# Nanobody mutations against a RelE/ParE family toxin

The target is an Acidobacteriota protein, or possibly one domain of it, from the RelE/ParE family of type II toxin-antitoxin systems. Its site comprises two helical stretches and a strand near the N terminus.

Target sequence: MRRLFLLTPEAKSDLEQILLDIAEDSPDTAERLRQEFYEGLQSLGRLPGIGHYHDELLSRKYRFWNFYSYVVAYVWEARPIQVISVVHGARDLAVFFNLRVGQDT

Starting nanobody, 118 residues: QVQLVETGGGLVQPGGSLKLSCAASGSISSFFSVGWYRQAPGKQRELVATMFNNGGTFSEDSVKGRFTISRDNAKNTVYLQMNSLKPEDTAVYYCNALLISGTLDLYWGQGTQVTVSS

The predicted pose of the binder on its target:
Amino acid sequence: MRRLFLLTPEAKSDLEQILLDIAEDSPDTAERLRQEFYEGLQSLGRLPGIGHYHDELLSRKYRFWNFYSYVVAYVWEARPIQVISVVHGARDLAVFFNLRVGQDT
Amino acid sequence: QVQLVETGGGLVQPGGSLKLSCAASGSISSFFSVGWYRQAPGKQRELVATMFNNGGTFSEDSVKGRFTISRDNAKNTVYLQMNSLKPEDTAVYYCNALLISGTLDLYWGQGTQVTVSS
């Protein structure tokens, strides 16, 4: 298997917005974080079980992995793993995930 | 699949200038970032400069004020203008690009040699 992780369109948008917001204030920090996100997600794909459950946020189909102040949510038994969000831990996570996953109609 | 091809390397005297080019096979406006790295003999590859898709740029302290990254979206080309070159700038220079799509796809060129020597 050549790919270790995949991003949903929403997770792609999350990561892009995080990096661009940081780049407006500190391009140096944005570049370092870009590299570390890439390496971190590769590592997560190699060892998907290192994340943890958060039952009040999402079902156990999903695991959560902390990376600096960010929380990465992913479908951990998928191969490659499917990253559904990257969100700053200071946000209201219950509201965030209700909107992200609760949009099934 | 994206291909990146660097040109513009060569031999130059200390204090001289070079302009590196990186031609992309795909639209560079779709990349999240494009950038330049370099690797001197016996050293790890190090970041030189990056340009994000919003136009923001970063340059390493050792080259700040001397090297300028730029892009021409119509030509699908990224540039590195290198001024006031020093022997310490001798390295193979690599173009890279990051595409954020269904994954984080990092593309590398084959590199172009820059040698600063009298």

Both chains are numbered sequentially, without an antibody numbering scheme. All structures and outcomes here were computed by a structure prediction model, not measured. Each variant was built on the working design, the best so far, and compared with it.

## F to N at position 58

This CDR2 mutation ranked lower than the starting nanobody and was dropped. The model placed neither sequence reliably on the target, so contacts could not explain the difference.

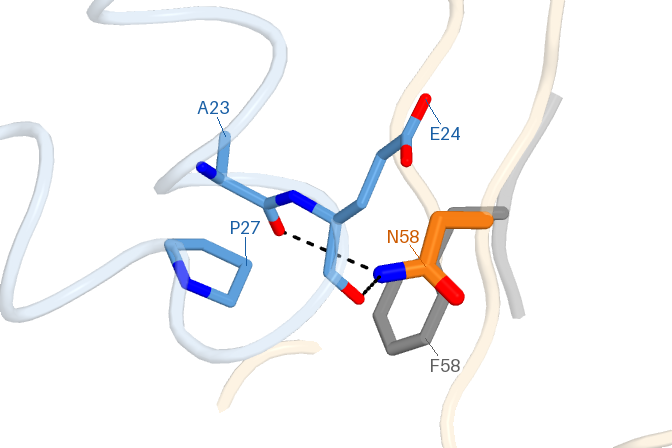
F to N at position 58, with the old binder laid onto the new pose: old side chain gray, new one orange, and target A23, E24 and P27 blue. Dashes in these pictures mark polar contacts in a single prediction; the description keeps to bonds found in a majority of the models.

## T to L at position 50

Exchanging this small polar CDR2 residue for leucine decreased predicted affinity. Again, neither binder had a dependable pose to interpret.

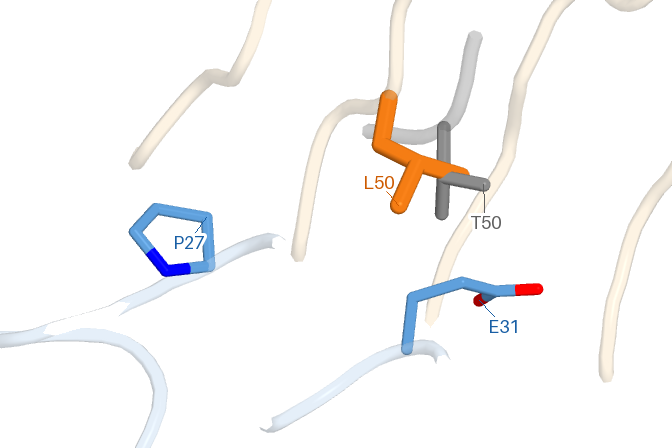
T to L at position 50, with target P27 and E31.

## L to A at position 106

Trimming this CDR3 leucine left the ranking about the same. With the pose still uncertain, that said little about the side chain's role, and the starting sequence stayed.

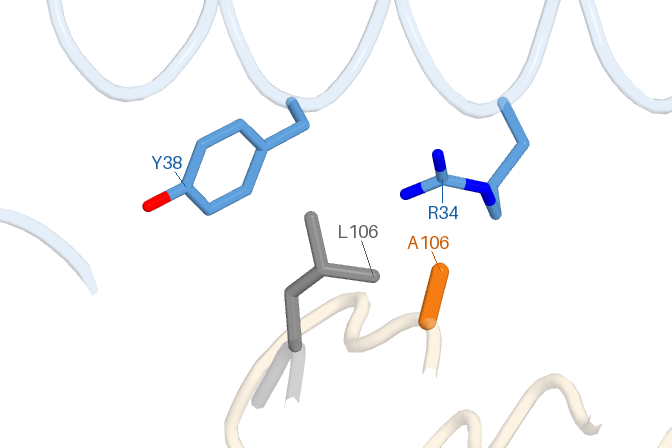
L to A at position 106, with target R34 and Y38.

## F to L at position 32

With leucine at this CDR1 position, the variant ranked higher and became the working design. A credible pose now emerged, with binder L32 against target L19 and L20. The smaller, flexible side chain probably fitted this hydrophobic helix surface better than the aromatic ring.

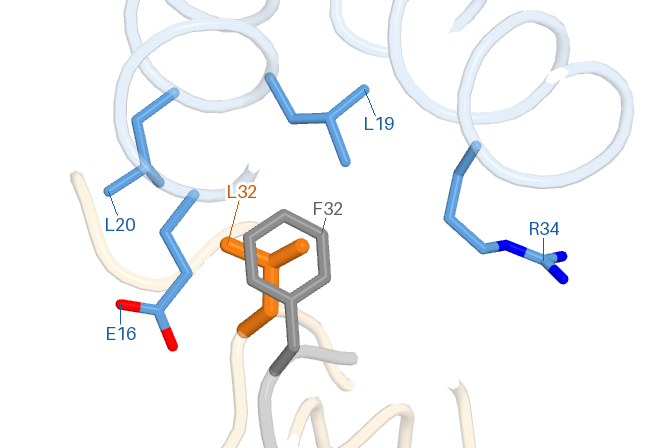
F to L at position 32, with target E16, L19, L20 and R34.

## L to H at position 98

Histidine here in CDR3 made binding less likely, by the model. Binder L98 had rested against target R34, and the variant had no reliable pose. A polar ring may be a poor partner for the aliphatic stem of an arginine.

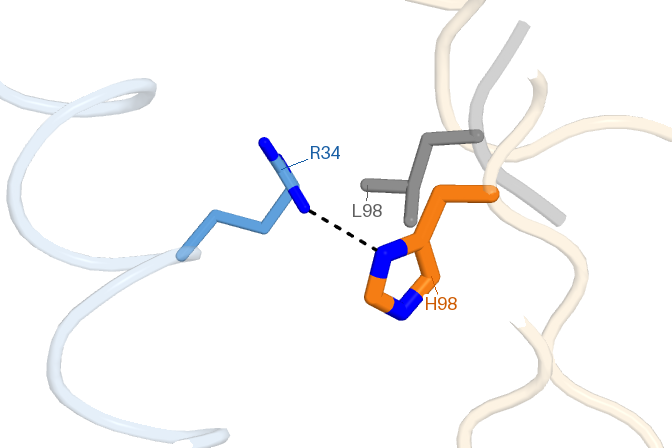
L to H at position 98, with target R34.

## I to V at position 100

Shortening this CDR3 side chain by one carbon decreased predicted affinity. Binder I100 had lain against target K12, L15 and E16, whereas the pose with valine was uncertain. Isoleucine's extra reach was probably needed to cover L15 and the neighbouring side-chain stems.

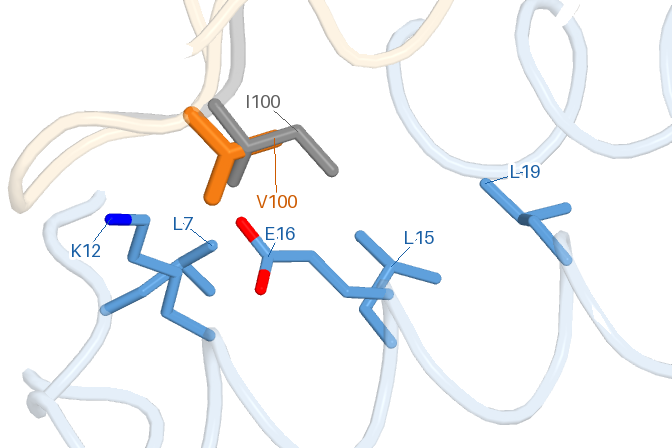
I to V at position 100, with target L7, K12, L15, E16 and L19.

## T to D at position 103

The variant with aspartate at this CDR3 position ranked lower. Binder T103 had touched target F5, and the mutation left no trustworthy pose. A negative charge beside that aromatic ring was plausibly unfavorable.

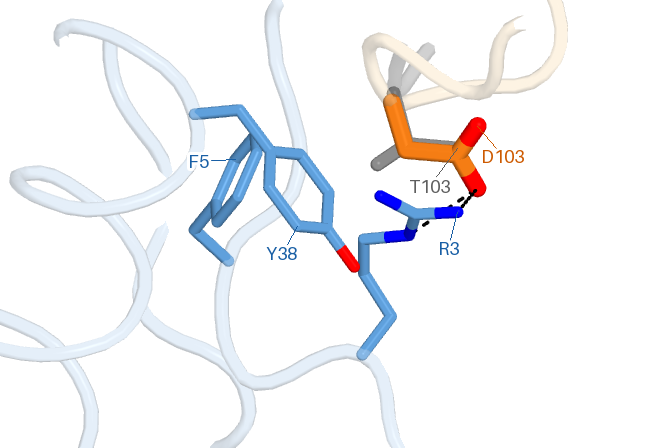
T to D at position 103, with target R3, F5 and Y38.

## N to D at position 54

Predicted affinity fell sharply with this CDR2 mutation. Binder N54 had contacted target L20, and the aspartate variant could not be placed confidently. The shapes are similar, so charge or the loss of a hydrogen-bond donor was the likely cause, especially with acidic target E24 nearby.

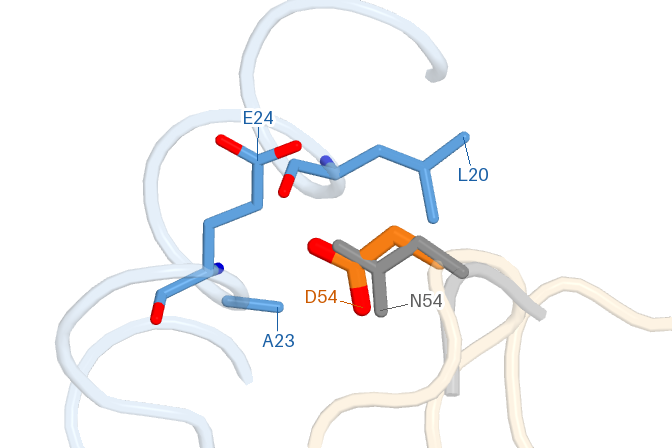
N to D at position 54, with the variant laid onto the earlier pose beside target L20, A23 and E24.

## F to S at position 58, T to S at position 103 and D to Y at position 105

Together, these mutations ranked higher, and all were carried forward. In CDR2, binder S58 kept the phenylalanine's contact with target P27 and added packing and a hydrogen bond to D28. In CDR3, S103 traded packing against target F5 for a hydrogen bond to its backbone, and touched R3. Binder Y105 also lay against R3, where aspartate had made no lasting contact.

Elsewhere, binder Y37 gained a hydrogen bond to target R34, while binder L47 and T50 met target E31. No single mutation could be credited.

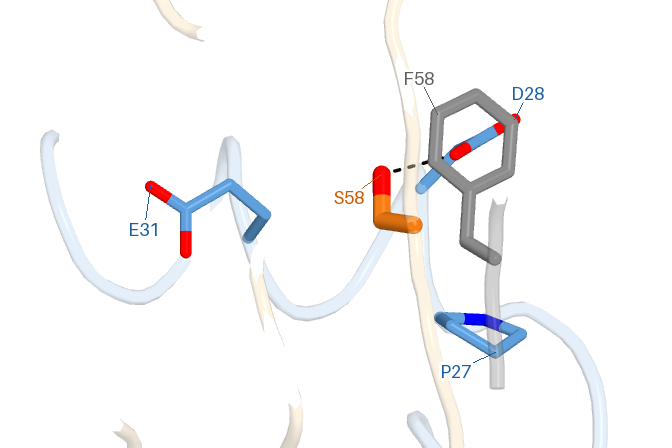
F to S at position 58, with target P27, D28 and E31.

## S to T at position 33

Adding this methyl group in CDR1 greatly increased predicted affinity and gave a new working design. Serine had only grazed target R34, but threonine packed against it, perhaps seating the binder more snugly.

Binder T50 gained a hydrogen bond to target E31, F52 reached target L20, and L98 reached target Y38. Binder Y37 lost a hydrogen bond to E31, and L104 lost contact with target L15.

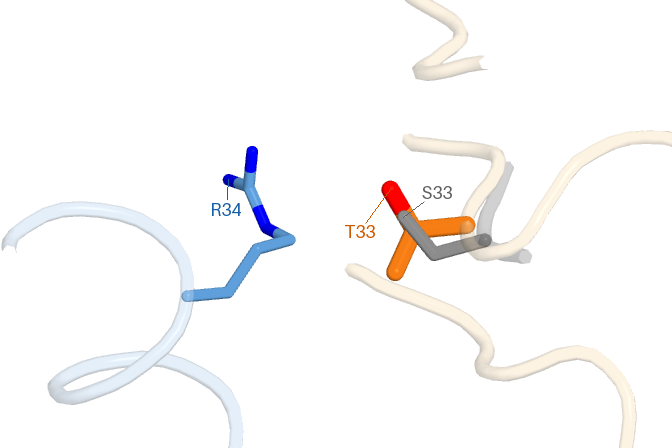
S to T at position 33, with target R34.

## Y to Q at position 105

Glutamine here ranked far lower. It did not maintain the tyrosine's contact with target R3, suggesting that an aromatic face suited that arginine. Binder L98 also left target Y38, and S103 lost its hydrogen bond to the target F5 backbone.

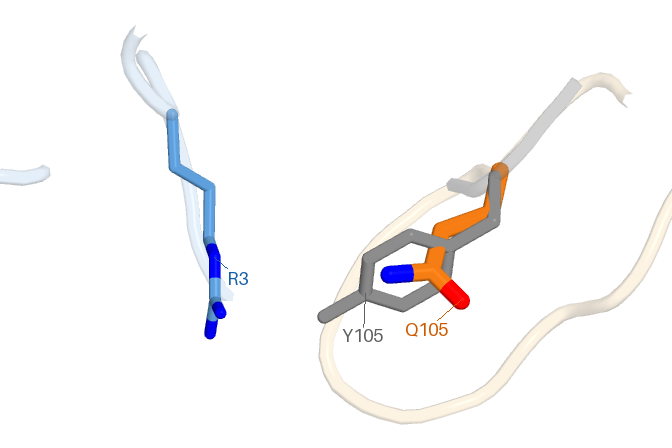
Y to Q at position 105, with target R3.

## T to I at position 50, N to S at position 54 and S to R at position 59

This combination was much less likely to bind, by the model, and had no dependable pose. Binder T50 had hydrogen-bonded to target E31, which isoleucine's side chain cannot do. N54 had bonded to the backbone of target L20, possibly beyond serine's reach, while S59 had only brushed target D28. Their separate effects were unresolved.

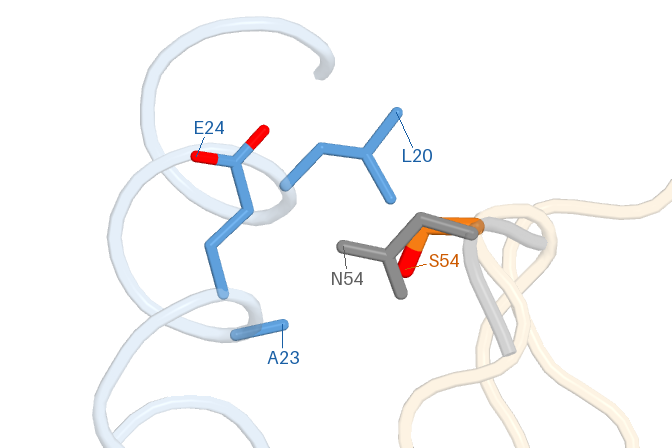
N to S at position 54, with the variant laid onto the earlier pose beside target L20, A23 and E24.

## I to T at position 100

Threonine caused a large decrease in predicted affinity. The isoleucine's packing against target K12, L15 and E16 gave way to an uncertain pose. Like valine, threonine is shorter, and its hydroxyl probably suited the patch poorly too.

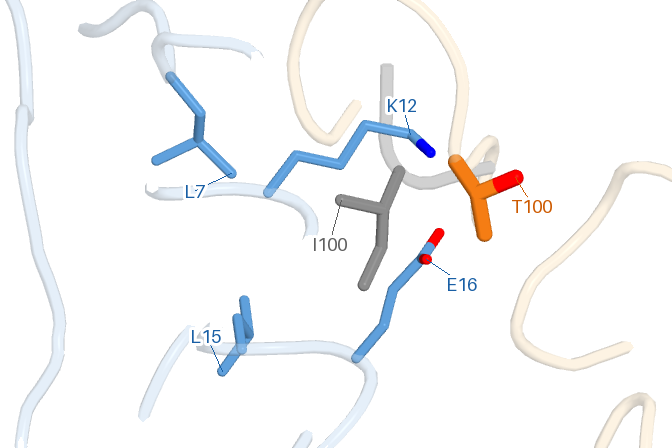
I to T at position 100, with target L7, K12, L15 and E16.

## L to V at position 32

Valine ranked lower than leucine. It touched target E16 instead of L19 and L20, and although binder F52 gained target P27, L98 lost target Y38. Taken with the original phenylalanine, this suggested a preference for leucine's intermediate size.

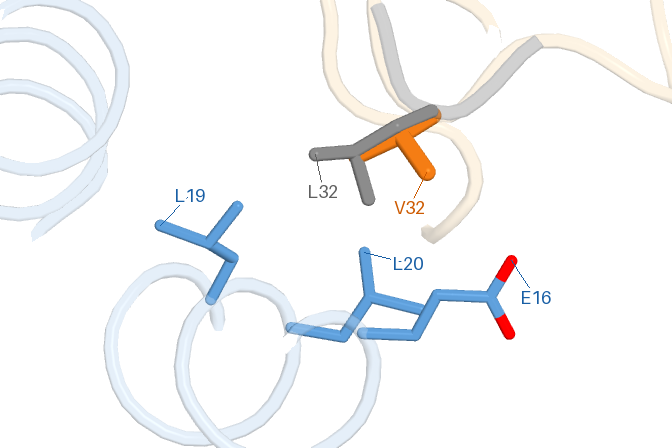
L to V at position 32, with target E16, L19 and L20.

## S to R at position 58

By the model, arginine made binding far less likely. Serine had fitted against target P27 and D28, hydrogen-bonding to the latter, but the variant had no reliable pose. Arginine's bulk may have outweighed any attraction to the acidic residue.

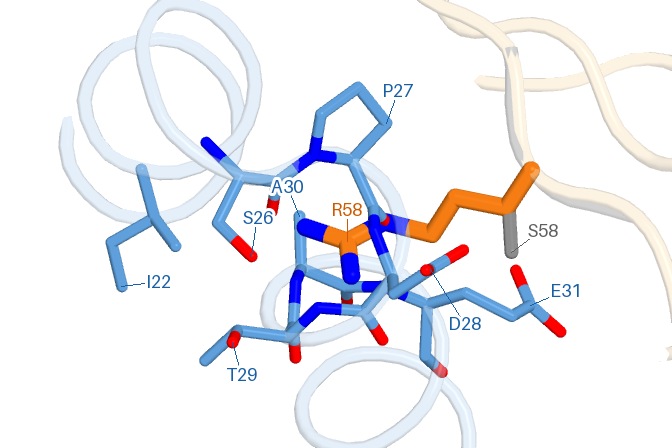
S to R at position 58, with the variant laid onto the earlier pose beside target P27, D28 and E31.

## G to P at position 102

Proline in this part of CDR3 ranked much lower. Binder G102 had shared a backbone hydrogen bond with target L7, and the pose became uncertain without it. Proline lacks an amide hydrogen and restricts the backbone, either of which could disrupt pairing with the strand.

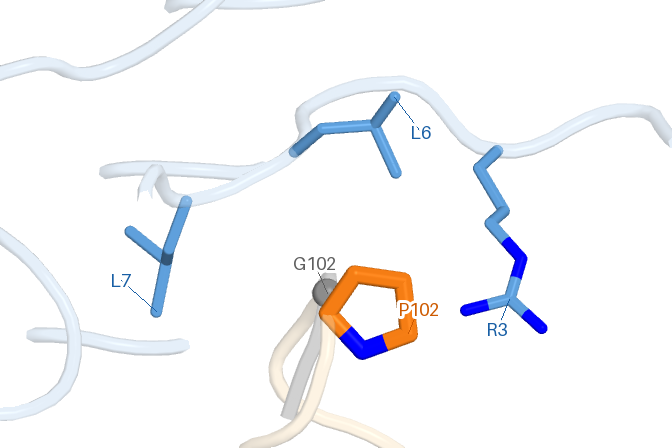
G to P at position 102, with target R3, L6 and L7.

## F to L at position 52, G to R at position 56 and I to D at position 100

Predicted affinity dropped steeply for this variant, which the model could not place reliably. Binder F52 had spanned target L20, A23, A30 and E31, while G56 had just skimmed P27. Shrinking the first, enlarging the second, or putting a charge at position 100 near target L15 and E16 could each have contributed.

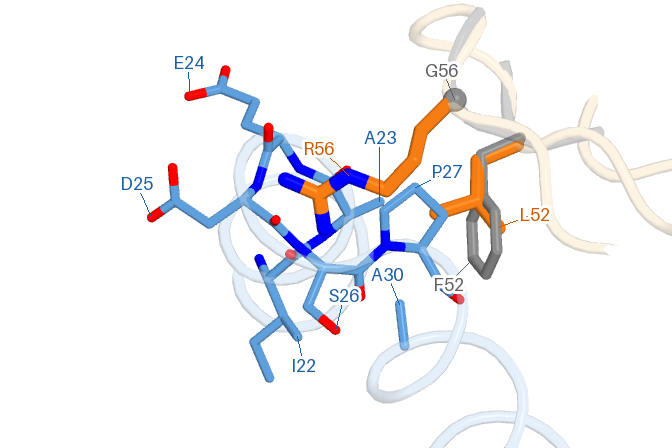
F to L at position 52 and G to R at position 56, with the variant laid onto the earlier pose beside target A23, E24, P27 and A30.

## T to V at position 50, F to L at position 52 and L to R at position 104

These mutations together ranked far lower and left the pose undetermined. They removed the hydroxyl that bonded to target E31 and the ring that bridged the helices. They also put a charge where binder L104 had nestled against target F5 and Y38, with its backbone bonded to R3. The loss could not be assigned to any one change.

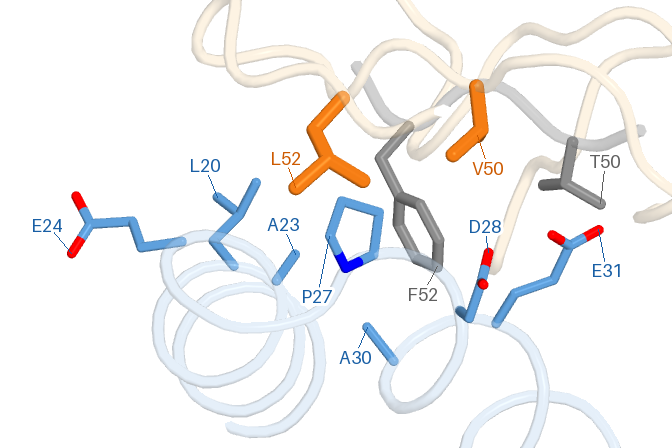
F to L at position 52 and T to V at position 50, with target L20, A23, A30 and E31.

## L to I at position 106

This isomer swap greatly decreased predicted affinity. Both side chains contacted target Y38, but binder L98 lost that residue and T50 lost its hydrogen bond to target E31. Branching nearer the backbone may have shifted the loop, though the local contact did not explain so large an effect. Alanine's earlier neutrality came in a binder without a settled pose.

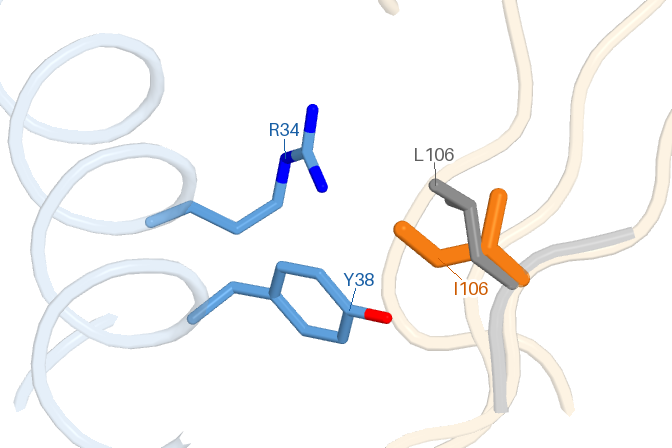
L to I at position 106, with target R34 and Y38.

## The final design

The best design ranked far higher than the start and had a confidently predicted interface. It carried F to L at position 32, S to T at 33, F to S at 58, T to S at 103 and D to Y at 105.

Final sequence: QVQLVETGGGLVQPGGSLKLSCAASGSISSFLTVGWYRQAPGKQRELVATMFNNGGTSSEDSVKGRFTISRDNAKNTVYLQMNSLKPEDTAVYYCNALLISGSLYLYWGQGTQVTVSS

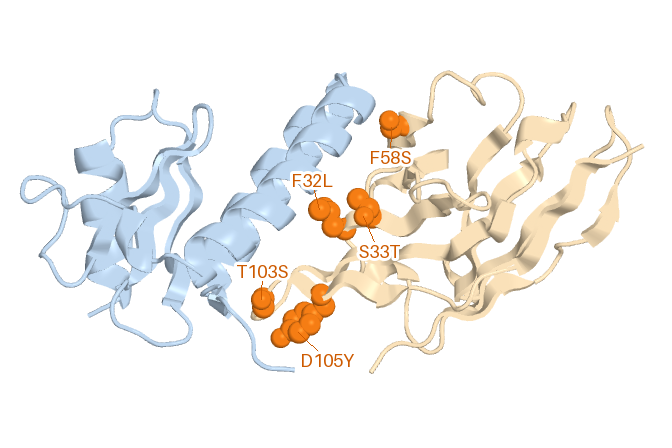
The final complex, with the target pale blue, the binder pale orange and the mutated side chains as orange spheres.

## What this target wants

Along the helices, the predictions favor closely sized nonpolar groups: binder L32 on target L19 and L20, I100 on K12, L15 and E16, T33 and L98 on R34, and L98 and L106 on Y38. Binder F52 bridged both helices, although it was never changed alone.

Neutral polar residues supplied hydrogen bonds, from binder T50 to target E31, N54 to the L20 backbone, and S58 to D28. The framework contributed too, with binder Y37 bonded to target R34, L47 against E31, and K64 in a salt bridge with D28. At the strand, the model favors backbone bonding through binder G102, S103 and L104, with L104 covering target F5 and Y38, and aromatic Y105 against R3.

The predictions argue against shortening binder positions 32 or 100, and against aspartate at 54 or 103, arginine at 58, histidine at 98, proline at 102, glutamine at 105 and isoleucine at 106.